# Designing a nanobody against a bacterial thioredoxin

The target is a bacterial thiol reductase, thioredoxin: MNRGILYFSAPWCGPCKVMSPLIEQMEKQGKIKVKKINVDYDAQMPQKYSVKSVPTLILTDLDGNEISRKIGNLSEQQIQDFYNG

The starting nanobody, numbered sequentially along its chain: QVQLVESGGGSVQAGGSLRLSCAASGVTSSIERMGWFRQAPGKQREFVAAIVISSGETYYADSVKGRFTITRDNAKNTMYLQMDSLKPEDTAVYYCNAWVRASPNFYQAYWGQGTQVTVSS

The two are predicted to dock like this:
Amino acid sequence: MNRGILYFSAPWCGPCKVMSPLIEQMEKQGKIKVKKINVDYDAQMPQKYSVKSVPTLILTDLDGNEISRKIGNLSEQQIQDFYNG
Amino acid sequence: QVQLVESGGGSVQAGGSLRLSCAASGVTSSIERMGWFRQAPGKQREFVAAIVISSGETYYADSVKGRFTITRDNAKNTMYLQMDSLKPEDTAVYYCNAWVRASPNFYQAYWGQGTQVTVSS
């Protein structure tokens, strides 16, 4: 299925520092498709999706419509389950 | 309940200065980052400046570097934006925001209602 994750994070965010390497590794392994958004500089994407927390993952379809979201740190398995669900 | 209140907006001629304030109240946990965004009529909201509370590190949009300075008064939980050499293109509603540790696993954003800045030529 054609789907993607929007990953909202910030460089000062402790939980994000743990989760970002997992996200990058999983993308490189072809397990997920992801776009990373830095909330410090991007005002439009957080506003478009009403994102008020970091880290936040939003699962989207090809048109960018939100399917579901998760807030906070997730394990690799939880990220995989979220992407596949 | 976290509340952010902006003040210090107003009208000024080009080349003038204004100082914005953002006071935070109701904070029961740590604020990690405070910052300013702005939105001009018919445009999207854009980043202006931020300060990371733990380190004191500051960040600025390219369009305001050298003209705007963000500082914080630790004793009063208040952030300031000194705006110098103002230009008509700085005209916007200025919003402060803060990121507060809501749990070990995430931060939550809070926003003020905004303060109008108008720069006339």
């Amino acid at each position: 299925m054609n789907r993607g994750i929007l990953y909202f994070s910030a460089p000062w965010c402790g939980p994000c520092k743990v989760m970002s390497p997992l996200i990058e590794q999983m993308e490189k392994q072809g397990k997920i498709k992801v776009k990373k958004i830095n909330v410090d500089y991007d005002a439009q994407m957080p506003q478009k999706y009403s994102v008020k927390s970091v880290p936040t993952l939003i699962l989207t379809d090809l048109d960018g419509n939100e399917i579901s979201r998760k807030i906070g740190n997730l394990s690799e398995q939880q990220i995989q389950d979220f992407y596949n669900g | 309940q976290v509340q952010l209140v902006e003040s210090g907006g107003g009208s000024v001629q080009a080349g003038g200065s204004l100082r914005l304030s953002c006071a935070a109240s109701g904070v029961t946990s740590s604020i990690e980052r405070m910052g300013w965004f702005r939105q001009a009529p018919g445009k999207q909201r854009e980043f202006v400046a931020a300060i990371v509370i733990s380190s004191g590190e500051t960040y600025y949009a390219d369009s305001v570097k050298g003209r705007f300075t963000i500082t914080r008064d630790n004793a009063k939980n208040t952030m300031y934006l000194q705006m110098d050499s103002l230009k008509p293109e700085d005209t916007a509603v200025y919003y402060c925001n803060a990121w507060v540790r809501a749990s070990p696993n995430f931060y939550q954003a809070y926003w003020g209602q905004g303060t109008q800045v108008t720069v006339s030529s």

All structures and outcomes here are computed predictions, unverified by experiment.

## The binder's CDR1 and CDR3

The first candidate combines R33Y, F106S and Q108E. The binder's Arg33 touches the target's Trp12 and forms a salt bridge with its Asp40, Phe106 rests on target Ile71, and Gln108 hydrogen-bonds to target Lys52 and Ser53. In the model, these swaps seem to diminish affinity sharply. Tyr33 cannot keep the salt bridge, Ser106 and Glu108 only graze the target, and the binder's Asn105 loses its backbone bond to target Asn73. Any of these losses could matter.

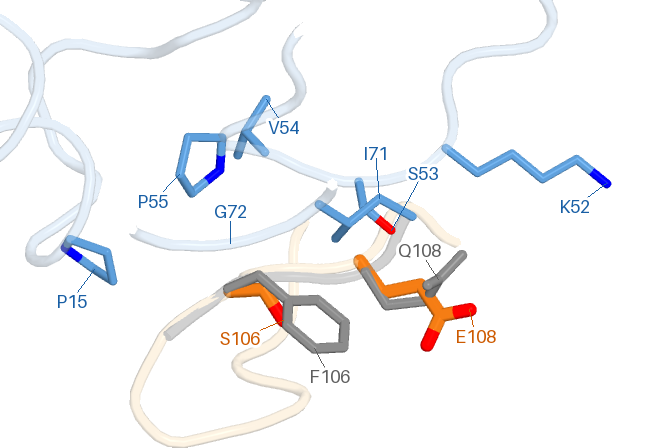
F106S and Q108E near target Lys52, Ser53 and Ile71, with old side chains gray, new ones orange and target residues blue. Throughout, dashed lines are the polar contacts of just the one model drawn; the text follows the consensus of the predictions, so the two can differ.

Next come E32Y, F106Y and Q108E, with Glu32 starting against the target's Trp12, Phe106 against its Ile71 and Gln108 bonded to its Lys52 and Ser53. Computationally, this binder binds favorably compared with the starting design and becomes the running best. Tyr32 stays on Trp12, while Tyr106 reaches target Gly72 as well as Ile71, plausibly adding buried surface. Glu108 again gives up its hydrogen bonds, so they appear dispensable.

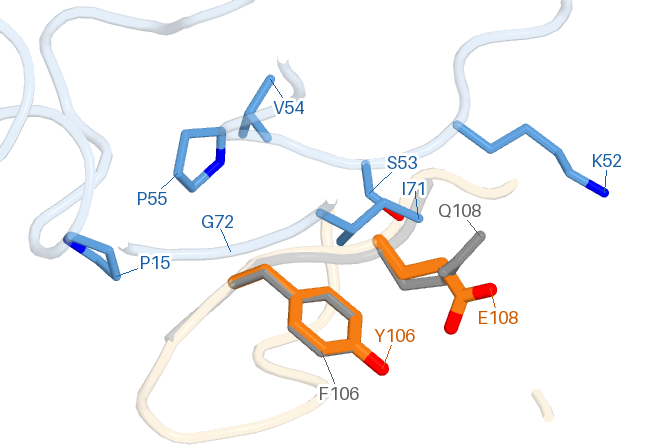
F106Y and Q108E beside target Lys52, Ser53, Ile71 and Gly72.

## Around the target's Trp12 and Val54

V52M changes a CDR2 residue that now has no steady contact. Its partner swap, Y107L, replaces a ring that lies against target Trp12, Cys13 and Pro15, at a position whose backbone bonds to target Val54. The binder bearing both is predicted to outperform the running best, and they carry forward. Met52 reaches Trp12, Leu107 adds side-chain contact with Val54, and the binder's Tyr32 gains hydrogen bonds to the backbone of target Trp12 and Gly14. Flexible, nonpolar side chains may fit this hydrophobic patch more closely.

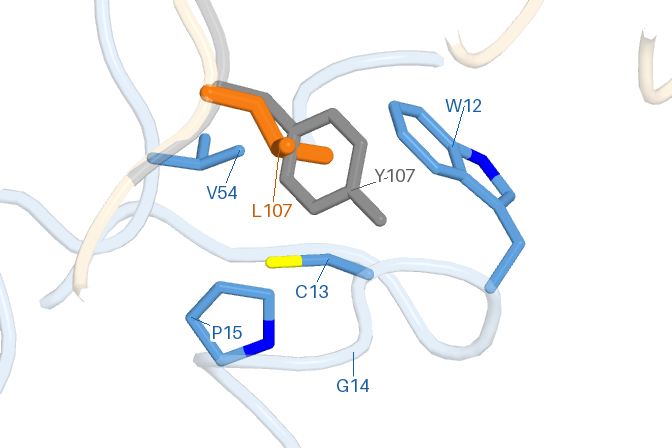
Y107L among target Trp12, Cys13, Pro15 and Val54.

N105D, L107I and A109K alter the CDR3 residues whose backbones bond to target Asn73, Val54 and Lys52, respectively. This variant is predicted to engage the target far less strongly than the running best. Those bonds survive, but Ile107 loses its packing against Val54, Lys109 no longer nestles against Lys52, and the binder's Tyr32 loses its hydrogen bonds. Isoleucine's branching may fit poorly, and a lysine near Lys52 may be repelled.

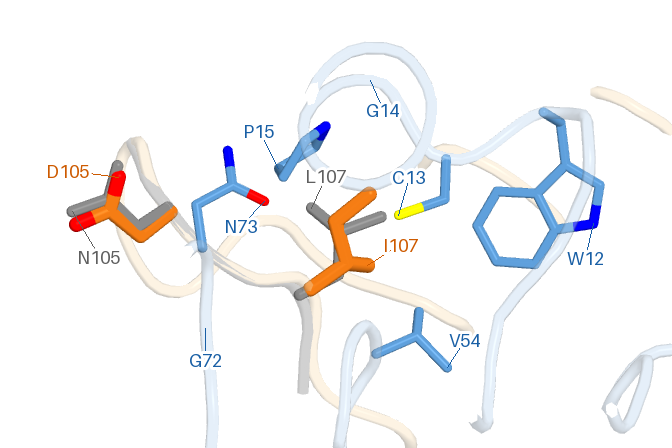
L107I and N105D near target Trp12, Pro15, Val54 and Asn73.

## CDR3 along the target's Ile71 to Asn73

The next candidate carries Y32H, P104V and N105H. Tyr32 bonds to target Trp12 and Gly14, Pro104 brushes target Pro15, and Asn105 pairs with the backbone of target Asn73. The swaps seem to diminish predicted affinity. His32 keeps the bond to Trp12 but not Gly14, Val104 remains peripheral, and His105 adds a bond to Asn73. The contacts give no clear explanation, though removing proline may loosen the loop.

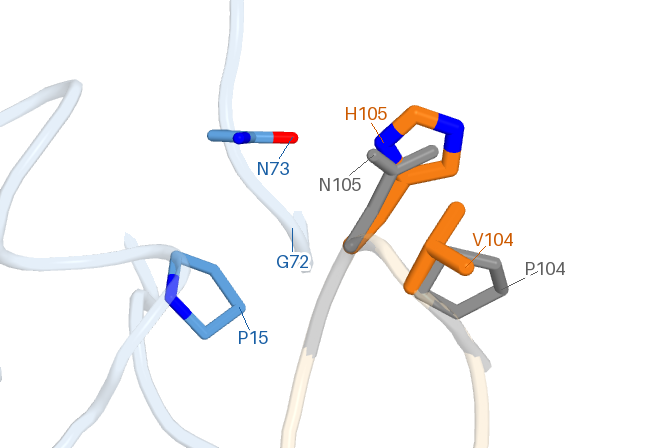
N105H and P104V beside target Pro15, Gly72 and Asn73.

Y106R and A109V replace the ring on target Ile71 and Gly72 and the small side chain against target Lys52. Computationally, the binder carrying them binds comparably to the running best, which stays in place. Arg106 makes only glancing contacts over a wider area, while Val109 preserves alanine's packing and backbone bond. A ring at 106 therefore seems optional, at least in this pairing.

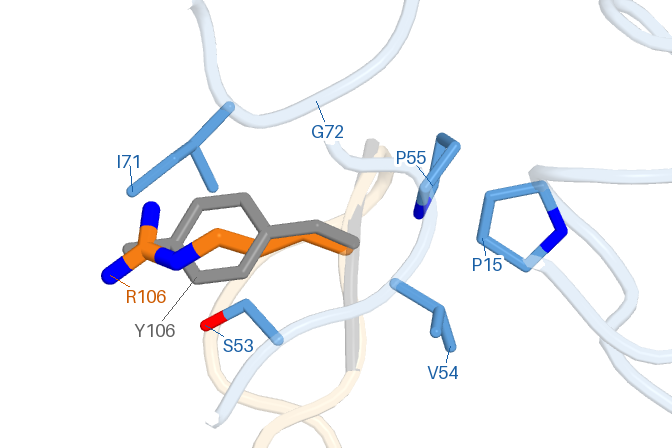
Y106R near target Ser53, Pro55, Ile71 and Gly72.

Y32F, Y106L and L107F change the binder's contacts with target Trp12 and Gly14, with Ile71 and Gly72, and with the patch around Val54, respectively. The binder bearing them is predicted to underperform the running best. Phe32 lacks a hydroxyl and loses the hydrogen bonds, Leu106 trades Gly72 for target Ser53, and Phe107 no longer presses against Val54. The binder's Asn105 also loses its bond to target Asn73, suggesting that CDR3 sits less snugly.

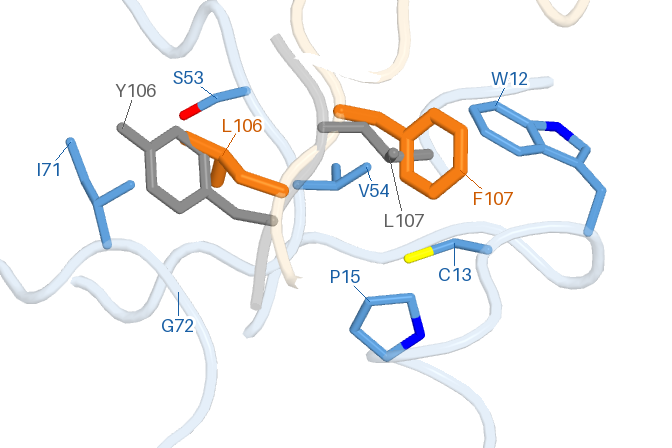
L107F and Y106L near target Trp12, Ser53, Val54 and Ile71.

Another candidate joins Y106R, L107F and A109P. Tyr106 covers target Ile71 and Gly72, Leu107 touches target Val54, and Ala109 bonds to the backbone of target Lys52. This variant is expected to engage the target much less strongly than the running best. Pro109 loses that bond, the binder's Tyr32 and Asn105 lose theirs, and Phe107 again gives up packing against Val54. Proline has no backbone NH to donate, making it a plausible culprit alongside Phe107.

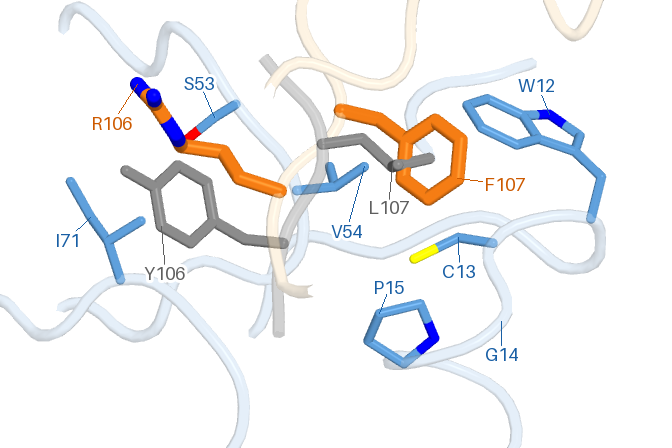
L107F and Y106R near target Trp12, Ser53, Val54 and Ile71.

N105D and Y106F modify the neighbors that meet target Asn73, Ile71 and Gly72. The pair seems to leave predicted affinity intact, and the running best is unchanged. Asp105 keeps the backbone bond and leans against Asn73, while Phe106 covers the same residues as tyrosine. Neither the amide at 105 nor the hydroxyl at 106 looks essential.

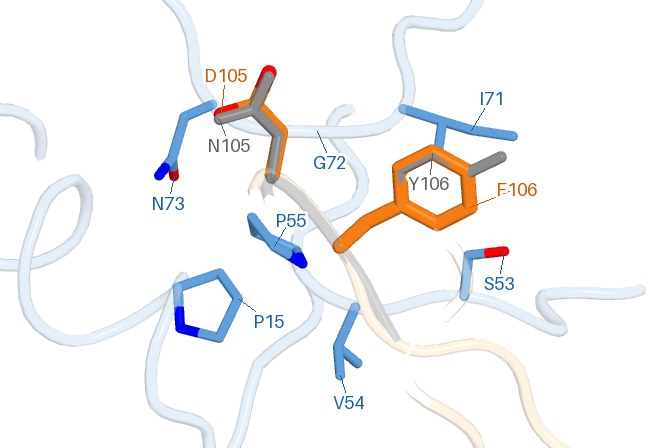
Y106F and N105D along target Ile71, Gly72 and Asn73.

## Beside the target's active-site loop

Y32L removes the ring that bonds to target Trp12 and Gly14, and L107Y restores tyrosine where leucine touches target Trp12, Cys13, Pro15 and Val54. Computationally, this binder binds unfavorably compared with the running best. Leu32 touches Trp12 without hydrogen bonding, and Tyr107 loses the packing against Val54. This fits a preference for leucine at 107, although Y32L could share the cost.

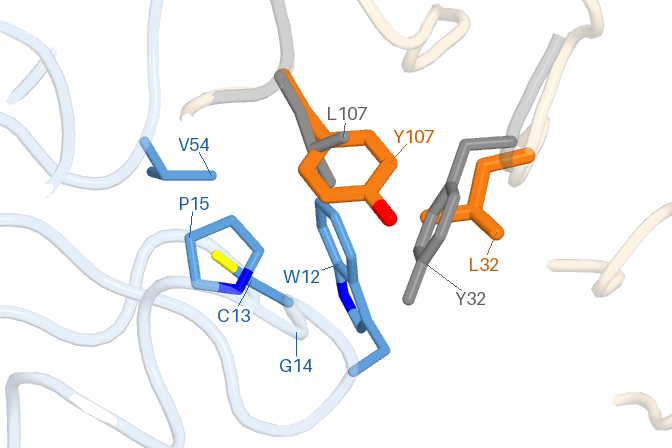
L107Y and Y32L near target Trp12, Gly14, Pro15 and Val54.

N105L, Y106M and L107Y rewrite the stretch that meets target Asn73, Ile71, Gly72 and Val54. The binder bearing them is predicted to fall far short of the running best. Leu105 keeps its backbone bond, but Met106 misses Gly72, Tyr107 again packs without Val54, and the binder's Tyr32 loses its hydrogen bonds. Several small losses of fit may be adding up.

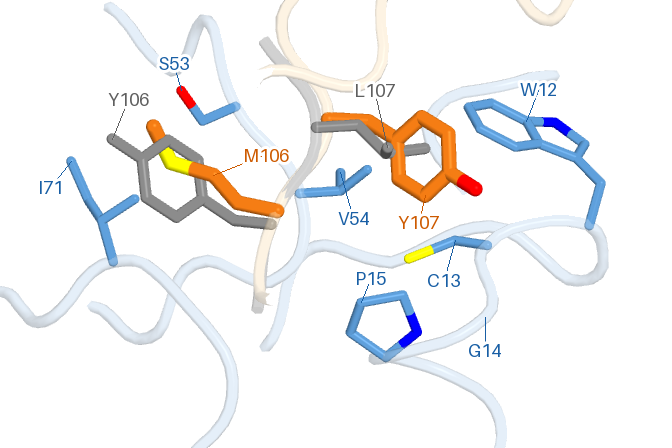
L107Y and Y106M near target Trp12, Val54 and Ile71.

Y32K replaces the tyrosine bonded to target Trp12 and Gly14, while R101P changes a CDR3 residue with no steady contact. This variant is predicted to engage the target more strongly than the running best, and takes its place. Neither new residue makes lasting contact, and the binder's Leu107 keeps only Pro15 as a packing partner on the target. Elsewhere, binder Gln39 bonds to target Gln47, binder Phe37 meets target Ala43, and binder Trp99 meets target Lys52. Proline may stiffen CDR3 in a useful shape, but the contacts do not settle the cause. Tyr32's bonds are evidently dispensable here.

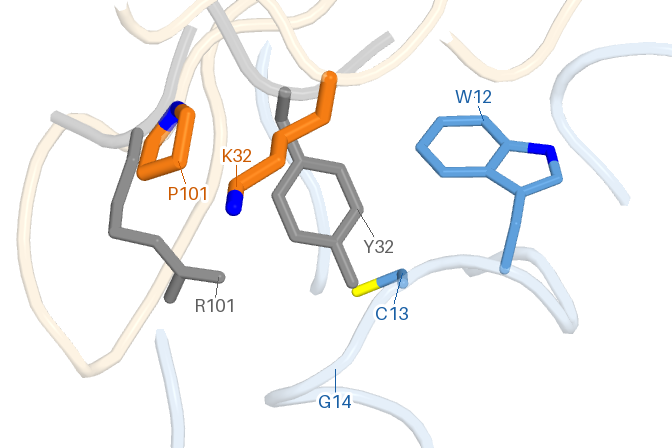
Y32K and R101P with target Trp12, Cys13 and Gly14.

## The target's Asp40, Trp12 and Pro15

R33K and N105D change the arginine that touches target Trp12 and pairs with target Asp40, and the asparagine bonded to target Asn73. They seem to diminish predicted affinity greatly. Both new residues keep those contacts, but the binder's framework residues Phe37 and Phe47 lose touch with Asp40. Since N105D was tolerated earlier alongside Y106F, suspicion falls on R33K: arginine's broad, flat tip may matter beyond its charge.

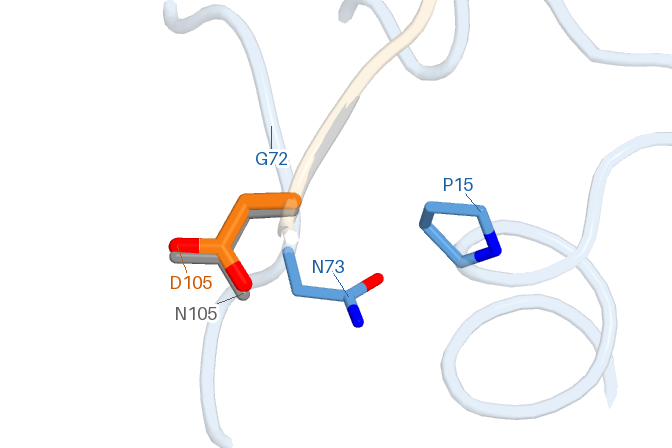
N105D beside target Pro15, Gly72 and Asn73.

R33Q and W99N replace that same arginine and a tryptophan spanning target Trp12, Val39, Lys52, Ser53 and Val54. Computationally, this binder binds very unfavorably compared with the running best. The model finds no reliable placement for it, so new contacts cannot be assigned. Removing a charge and a large hydrophobic ring together probably costs the interface its anchor.

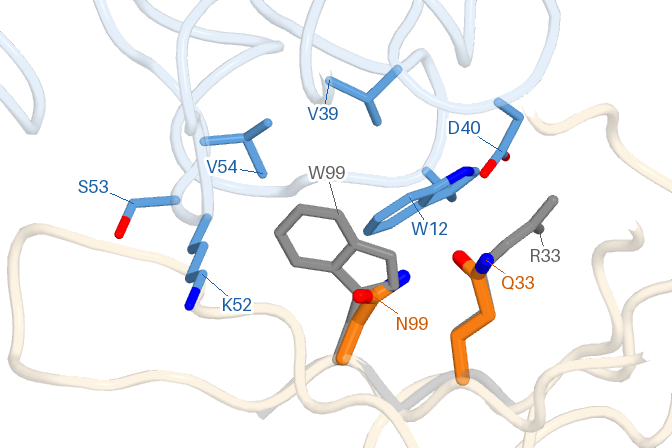
W99N and R33Q laid onto the earlier design's pose, near target Trp12, Val39, Asp40 and Val54.

R33P, Y106R and L107R change the binder's partners for target Asp40, Ile71 and Pro15, respectively. The binder bearing them is predicted to underperform the running best by a wide margin. Its position on the target is again uncertain. Proline cannot form the salt bridge, and Arg107 would bring charge to a nonpolar patch, so either could be responsible.

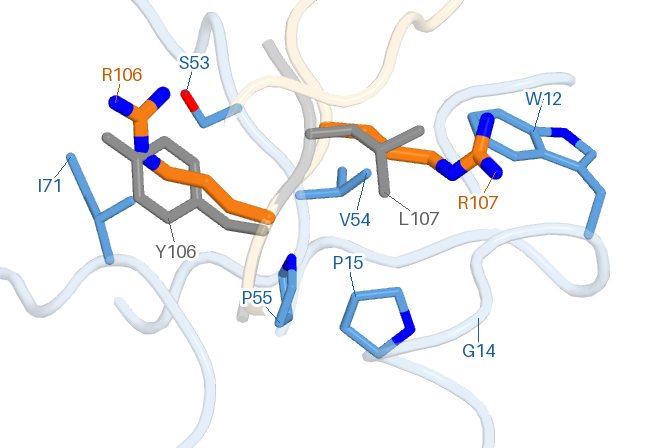
L107R and Y106R near target Trp12, Pro15, Val54 and Ile71.

P104L and L107S replace residues near target Pro15, which Pro104 skims and Leu107 rests against. This variant is predicted to engage the target far less strongly than the running best. Leu104 stays peripheral, while Ser107 keeps the backbone bond to target Val54 but exchanges Pro15 for target Trp12. The binder's Gln39 and Arg45 also lose target Gln47. Serine may be too small and polar here, and the loop may miss its proline.

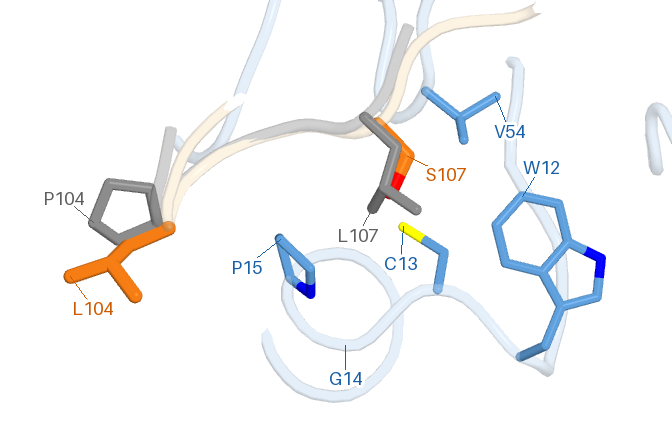
L107S and P104L near target Trp12, Pro15 and Val54.

## What this target wants

The best design overall carries E32K, V52M, R101P, F106Y, Y107L and Q108E, and is predicted to bind far better than the start, with a confidently modelled interface.

Its sequence is: QVQLVESGGGSVQAGGSLRLSCAASGVTSSIKRMGWFRQAPGKQREFVAAIMISSGETYYADSVKGRFTITRDNAKNTMYLQMDSLKPEDTAVYYCNAWVPASPNYLEAYWGQGTQVTVSS

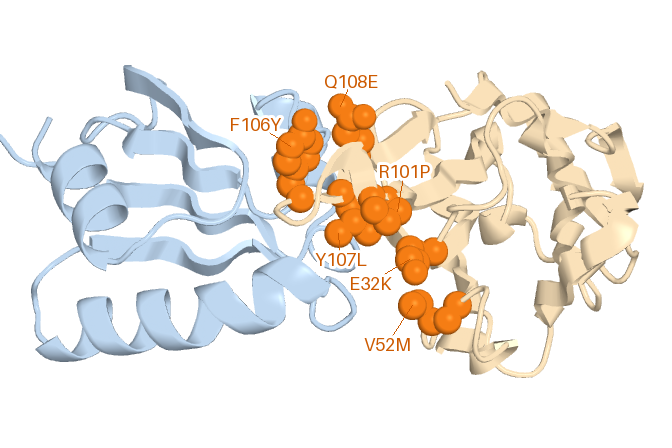
The final complex, with the target pale blue, the binder pale orange and side chains that differ from the start as orange spheres.

The predictions favor surrounding the target's Trp12 with the binder's Arg33, Met52 and Trp99, with Arg33 also pairing with target Asp40. The binder's framework adds Phe37 and Phe47 near Asp40, and Gln39 and Arg45 at target Gln47.

In CDR3, they favor backbone bonds from positions 105, 107 and 109 to target Asn73, Val54 and Lys52. The preferred side chains are leucine at 107, asparagine or aspartate at 105, a large residue such as tyrosine or phenylalanine at 106, and alanine or valine at 109. Positions 32 and 108 need no firm contact, and the combination of Lys32 and Pro101 is favored.

The predictions argue against replacing Arg33, even with lysine, or replacing Trp99, Pro104 or Leu107, and against proline or lysine at 109. Each of those swaps came with others, so the individual blame remains an inference.